The target was the NAD(P)H-dependent oxidoreductase from a Solirubrobacterales bacterium.

Target sequence: MQVLAIDGSPKGHGHTAVVLSEVLRTTEGLGADTELVSLVDVDMEQVIDQIGRADGVIMGSPVYRASYAFPLKNLLDHLPRGMAEWGETRAPLQGKPVVAVTTSASLHHFLALNDLRNVLANFFASHVVPPGLHVAHEGFIDDERLVESFAGLAARQGQALVEMIVAMRESPTLRSLVPQA

Starting minibinder: SEEEEDAAAIEIVEELYEIDKDYLNTEEKKRSFVDYVLEQVADYIREYFPDISEEGIQRVLELARELLAELLK

Every structure and every effect on binding described here was computed rather than measured.

## Mutant 1: I19P/Q40R

In the starting binder, the first baseline, I19 on helix 1 packed against target P10 and Y64, while Q40 on helix 2 grazed the target loop from Y64 to S67. With I19P/Q40R, predicted binding was weaker. R40 hydrogen-bonded to the backbone of target Y64 and R65, but P19 kept only the Y64 contact. Proline probably disturbed helix 1, outweighing any gain from arginine.

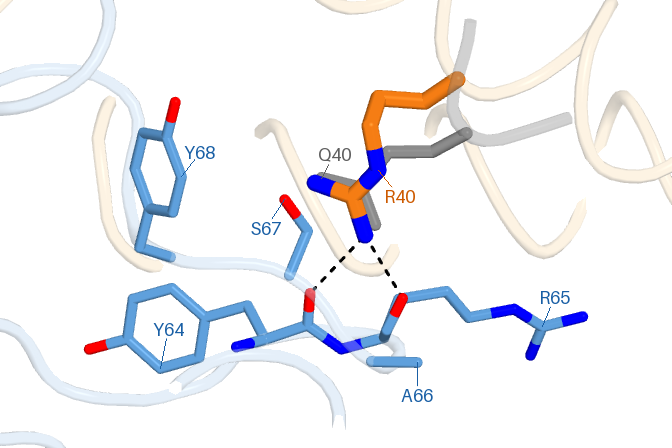
Q40R beside target Y64 to Y68, with the old side chain in gray, the new in orange and target residues in blue. Dashes in these pictures mark polar contacts in a single prediction; the discussion ignores those that don't recur across predictions.

## Mutant 2: I12P/D20N/K29F

These substitutions replaced binder residues with only faint contacts: I12 with target R65, D20 with P10, F70 and P71, and K29 with F70 and N74. The predicted effect was strongly negative, and the binder could not be placed reliably. Another proline in helix 1 was a plausible cause, though not separable from the other changes.

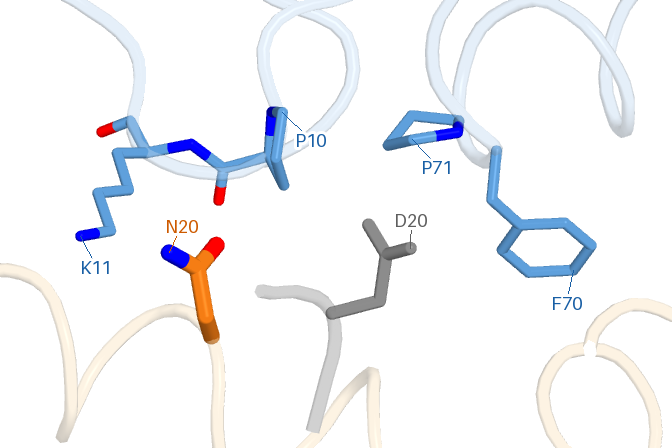
D20N laid onto the baseline pose, with target P10, K11, F70 and P71.

## Mutant 3: E11W/K29N/E47L

Binder E11 on helix 1 brushed target R65. On helix 2, K29 skimmed target F70 and N74, and E47 had no lasting contact. Predicted binding was far weaker for E11W/K29N/E47L. No dependable complex emerged, so contacts could not explain the loss.

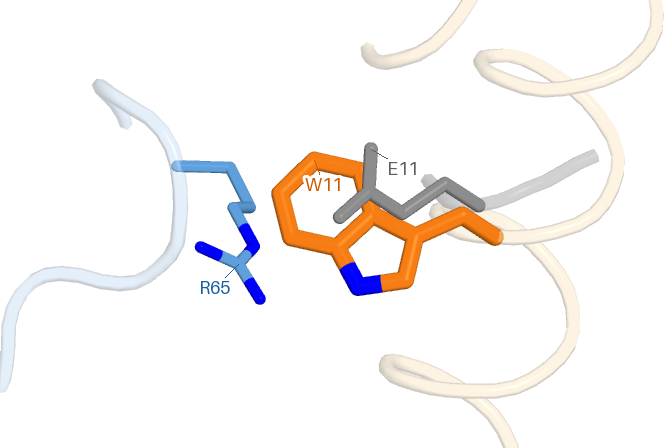
E11W near target R65.

## Mutant 4: Y36I/Q40S

Y36 on binder helix 2 hydrogen-bonded to the backbone of target Y68 and lay against A69, F70 and K73. One turn along, Q40 just reached the target's Y64 loop. Y36I/Q40S had a negative predicted effect. I36 still met target F70 and K73 but lost A69 and the hydrogen bond, and S40 made no steady contact. Both side chains were probably too short to reach the loop.

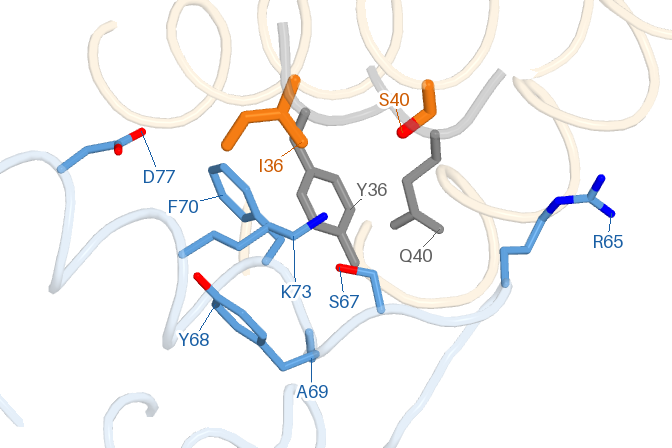
Y36I/Q40S with target R65, S67, Y68, A69, F70, K73 and D77.

## Mutant 5: Y23V/F33L

Y23V/F33L removed two aromatic rings from the binder: Y23 on helix 1 had covered target V40, F70 and P71, and F33 on helix 2 had also met F70. Predicted binding became much weaker, with no trustworthy pose. The smaller side chains may have left the nonpolar surface around target F70 poorly covered.

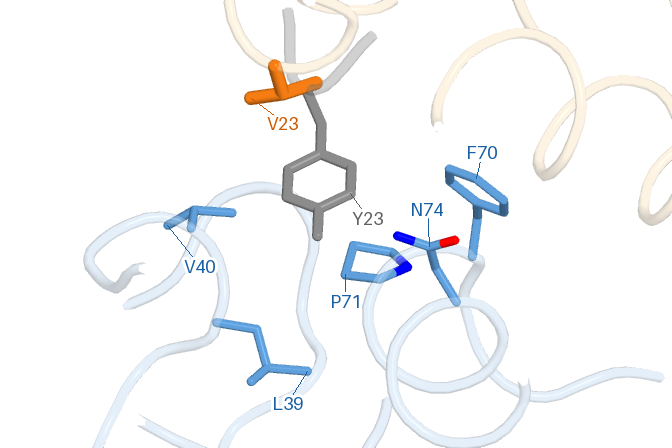
Y23V laid onto the baseline pose, with target L39, V40, F70, P71 and N74.

## Mutant 6: K29L/S32G

On binder helix 2, K29 lightly touched target F70 and N74, and S32 rested against F70. The predicted effect of K29L/S32G was positive, and this mutant became the baseline. L29 packed against target F70, while G32 hardly reached it. Leucine plausibly suited the phenyl ring better than a charged lysine, although the pair was changed together.

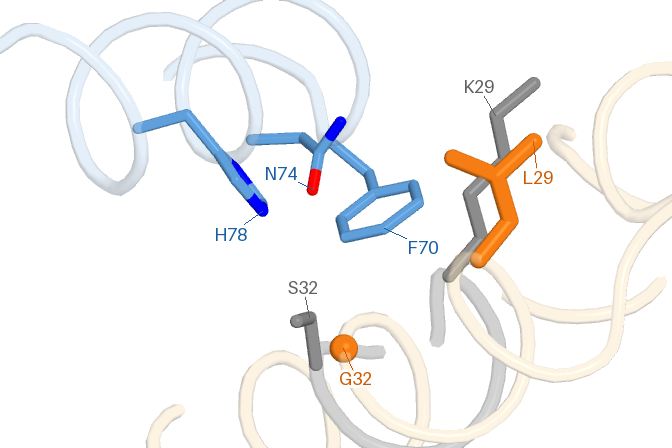
K29L/S32G with target F70, N74 and H78.

## Mutant 7: I12V/Y44N

In the new baseline, I12 on helix 1 leaned on target R65, which Y44 on helix 2 only grazed. I12V/Y44N left predicted binding about the same and was not kept. Both new residues packed against R65. Elsewhere in the binder, E11 gained a salt bridge to that arginine, E15 stopped packing against it, and Q40 hydrogen-bonded to the backbone of target Y64 and A66. These rearrangements brought no evident net benefit.

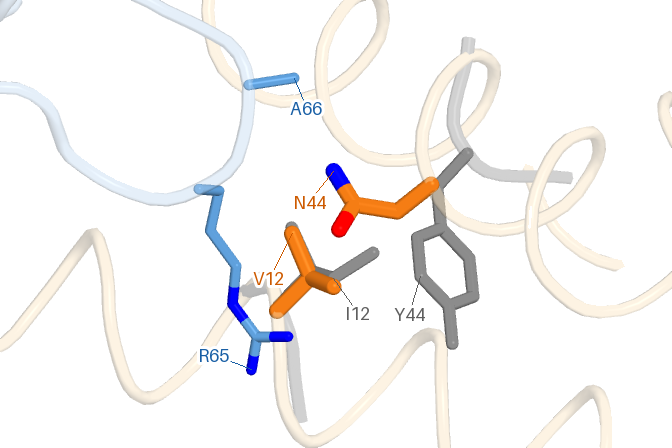
I12V/Y44N with target R65 and A66.

## Mutant 8: G32R/F33G

Binder G32 and F33 both faced target F70, the glycine marginally and the phenylalanine closely. G32R/F33G had a large negative predicted effect and left the binding mode unresolved. Losing the ring probably removed support for both F70 and the binder's fold, and arginine may have crowded position 32.

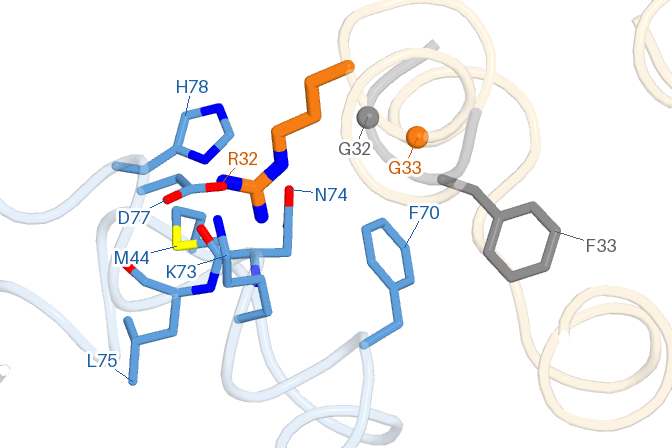
G32R/F33G laid onto the baseline pose, with target M44, F70, K73, N74, L75, D77 and H78.

## Mutant 9: I12V/L29K

I12V/L29K shortened binder I12, which lay against target R65, and restored lysine in place of L29, which lay against target F70. Predicted binding was weaker. V12 now only brushed R65, and K29 made glancing contact with F70 and N74. Since I12V had been tolerated in mutant 7, the lost leucine packing was the likelier cause.

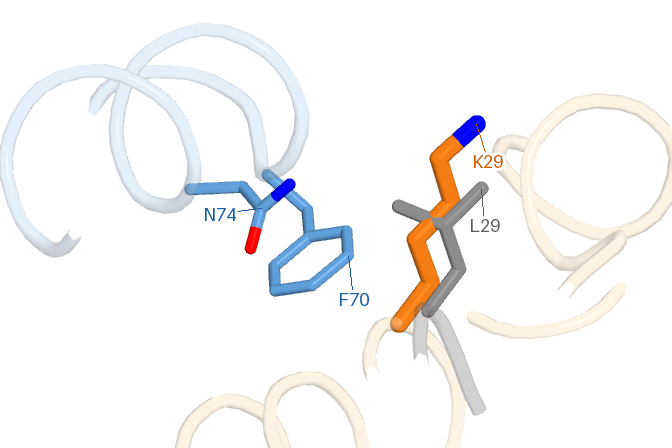
L29K with target F70 and N74.

## Mutant 10: I12V/D20H

Both substitutions fell on binder helix 1, where I12 met target R65 and D20 skirted target P10, F70 and P71. Predicted binding was stronger, and I12V/D20H was carried forward. H20 packed against target P10, Y64 and F70 and hydrogen-bonded to the F70 backbone. V12 barely reached target R65, but binder E11 gained a salt bridge to it. Histidine probably drove the gain, offering a ring for the nonpolar surface and a polar nitrogen for the backbone.

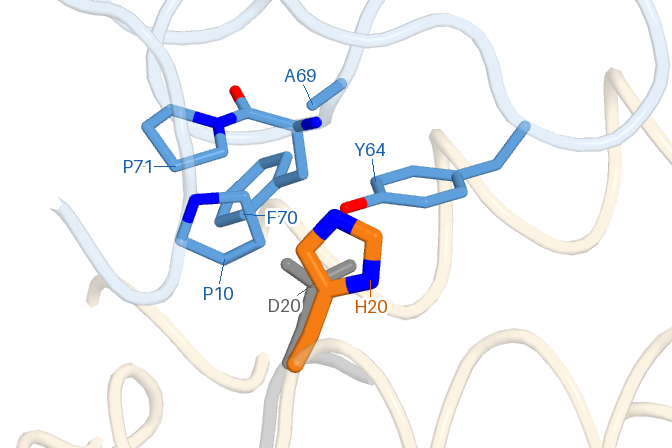
D20H with target P10, Y64, A69, F70 and P71.

## Mutant 11: D22G/G32S

Binder D22 on helix 1 had no persistent target contact, and G32 sat at the edge of target F70. The predicted effect of D22G/G32S was neutral, so the baseline stood. G22 stayed clear of the target, and S32 regained its packing against F70. Serine and glycine thus seemed about equally acceptable, which pointed to L29 as the useful change in mutant 6.

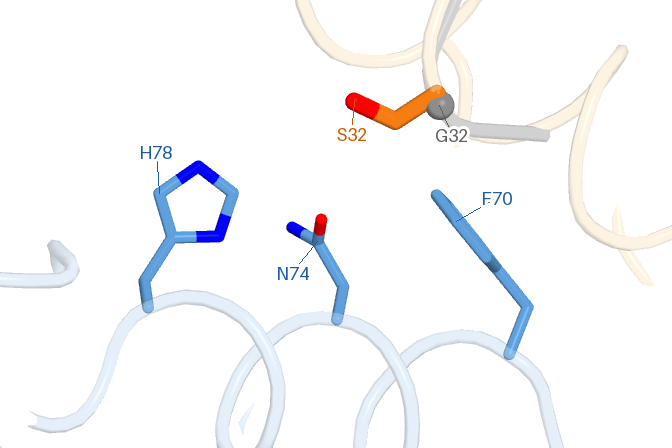
G32S with target F70, N74 and H78.

## Mutant 12: V12A/L29F

In this baseline, binder V12 made only slight contact with target R65, as did L29 with target F70 and N74. V12A/L29F made predicted binding far weaker, and no reliable pose was found. Phenylalanine at position 29, also present in mutant 2, may have been too bulky, but it was never tested alone.

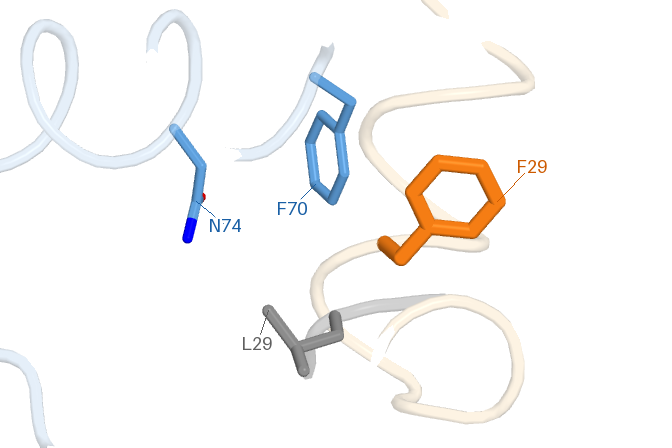
L29F laid onto the baseline pose, with target F70 and N74.

## Mutant 13: F33H/E39Q

On binder helix 2, F33 pressed against target F70 and E39 grazed target K73. For F33H/E39Q the predicted effect was negative. The new residues kept the same partners, so contacts did not account for the result. The more polar histidine may have been a poorer neighbor for F70.

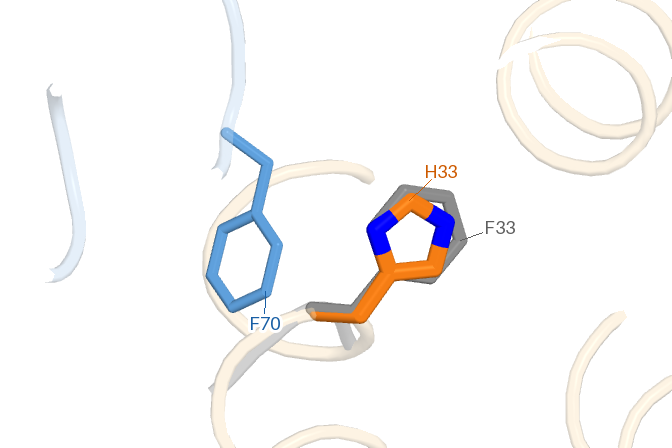
F33H beside target F70.

## Mutant 14: E15M/G32W

E15 on binder helix 1 packed against target R65 and formed a salt bridge with it, while G32 scarcely met target F70. Predicted binding was much weaker with E15M/G32W, and the binder's placement became uncertain. Methionine could not pair with the arginine's charge, and tryptophan may not have fitted at position 32; either could have been responsible.

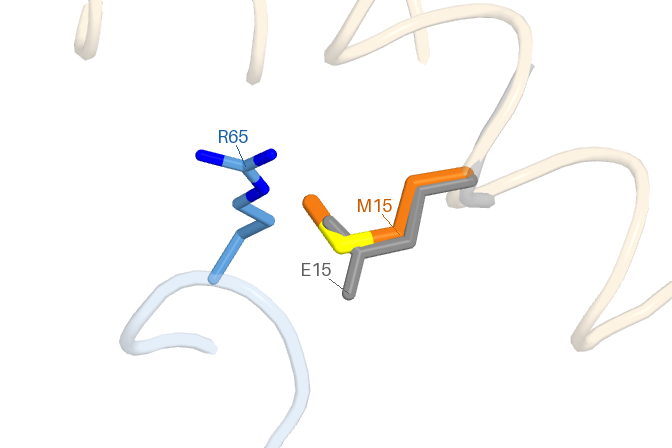
E15M laid onto the baseline pose, with target R65.

## Mutant 15: Y23W/R31A/Q40R

Binder Y23 lay across target P10, V40, F70 and P71. On helix 2, R31 had no steady target partner, and Q40 brushed target R65 and S67. Y23W/R31A/Q40R had a positive predicted effect and became the baseline.

W23 covered target V40, F70 and P71, and R40 packed against R65 and S67 while hydrogen-bonding to the R65 backbone. Binder V12 and I19 gained packing against target R65 and P10, respectively, although H20 lost target Y64 and Y36 lost its bond to target Y68. The broader ring and the arginine's reach may both have helped, but no substitution was isolated.

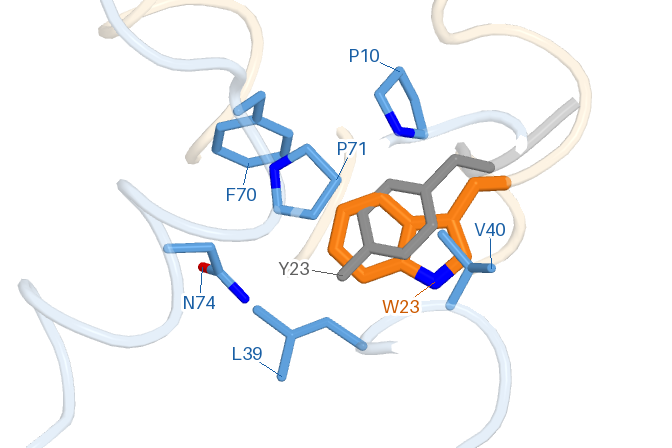
Y23W with target P10, L39, V40, F70, P71 and N74.

## Mutant 16: E15Y/R40K

E15Y/R40K altered binder residues that both held target R65, E15 by a salt bridge and R40 by packing and a backbone hydrogen bond. The predicted effect was strongly negative. Y15 packed against target Y64 and R65 with no charge pairing, and K40 left R65, hydrogen-bonding to S67 instead. Binder L16 also lost its R65 contact. A looser hold on this arginine was the likely reason.

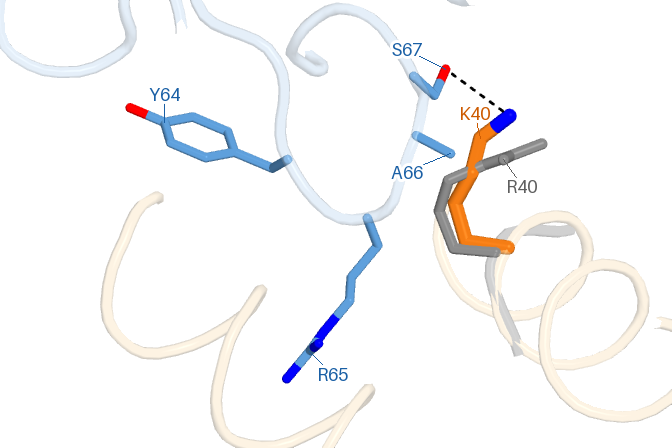
R40K with target Y64, R65, A66 and S67.

## Mutant 17: V12I/E15Q

Binder V12 rested against target R65, and E15 formed the salt bridge to it. With V12I/E15Q, predicted binding was essentially unchanged, and the baseline was retained. I12 kept the packing, and Q15 hydrogen-bonded to R65. A neutral polar partner therefore seemed able to stand in for the charge, at least alongside isoleucine.

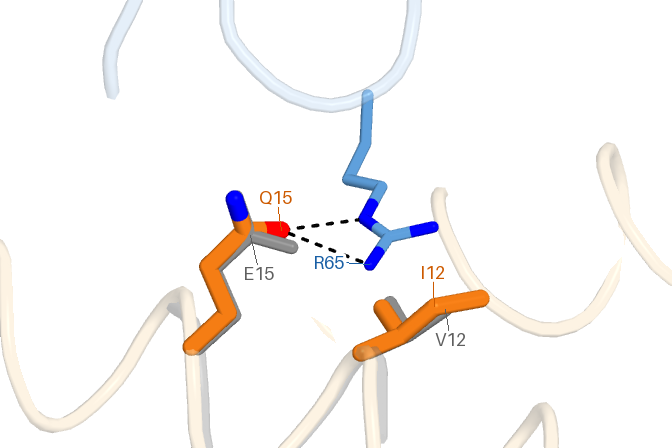
V12I/E15Q beside target R65.

## What the predictions favored

The best design was mutant 15, which carried I12V/D20H/Y23W/K29L/R31A/S32G/Q40R relative to the start. Its predicted binding was far stronger than that of the starting binder, and its interface was modelled with confidence.

Final sequence: SEEEEDAAAIEVVEELYEIHKDWLNTEELKAGFVDYVLERVADYIREYFPDISEEGIQRVLELARELLAELLK

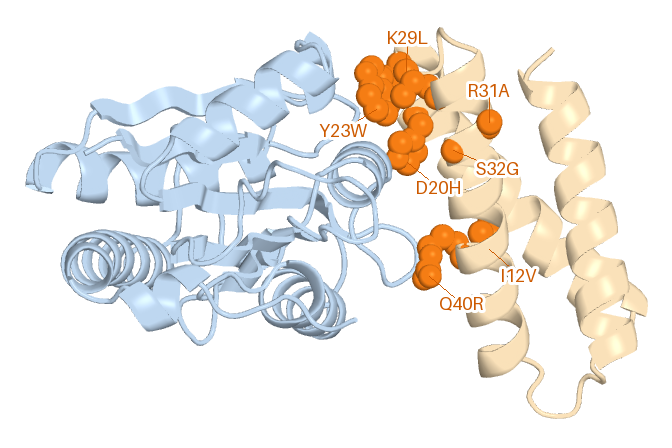
The whole final complex, with the target in pale blue, the binder in pale orange and side chains that differ from the start as orange spheres.

The predictions favored a largely aromatic enclosure for target F70 and its nonpolar neighbors. Binder W23 spanned target V40, F70 and P71, H20 combined ring packing with a backbone hydrogen bond, L24 and F33 lay against F70, and Y36 extended the cover to A69 and K73. At the rim, leucine appeared preferable at binder position 29, and glycine or serine at 32.

Around target Y64 and R65, they favored aliphatic packing combined with polar bonds. Binder L16 and I19 covered Y64, and valine or isoleucine at position 12 flanked R65. That arginine was best served by glutamate or glutamine at binder position 15 for its side chain, and by arginine at position 40 for its backbone.

The disfavored mutants carried proline in helix 1, smaller or more polar replacements for the aromatics at binder positions 23, 33 and 36, bulky residues at 32, phenylalanine or polar residues at 29, methionine or tyrosine at 15, or serine or lysine at 40. Because every mutant combined substitutions, each of these preferences remained an inference.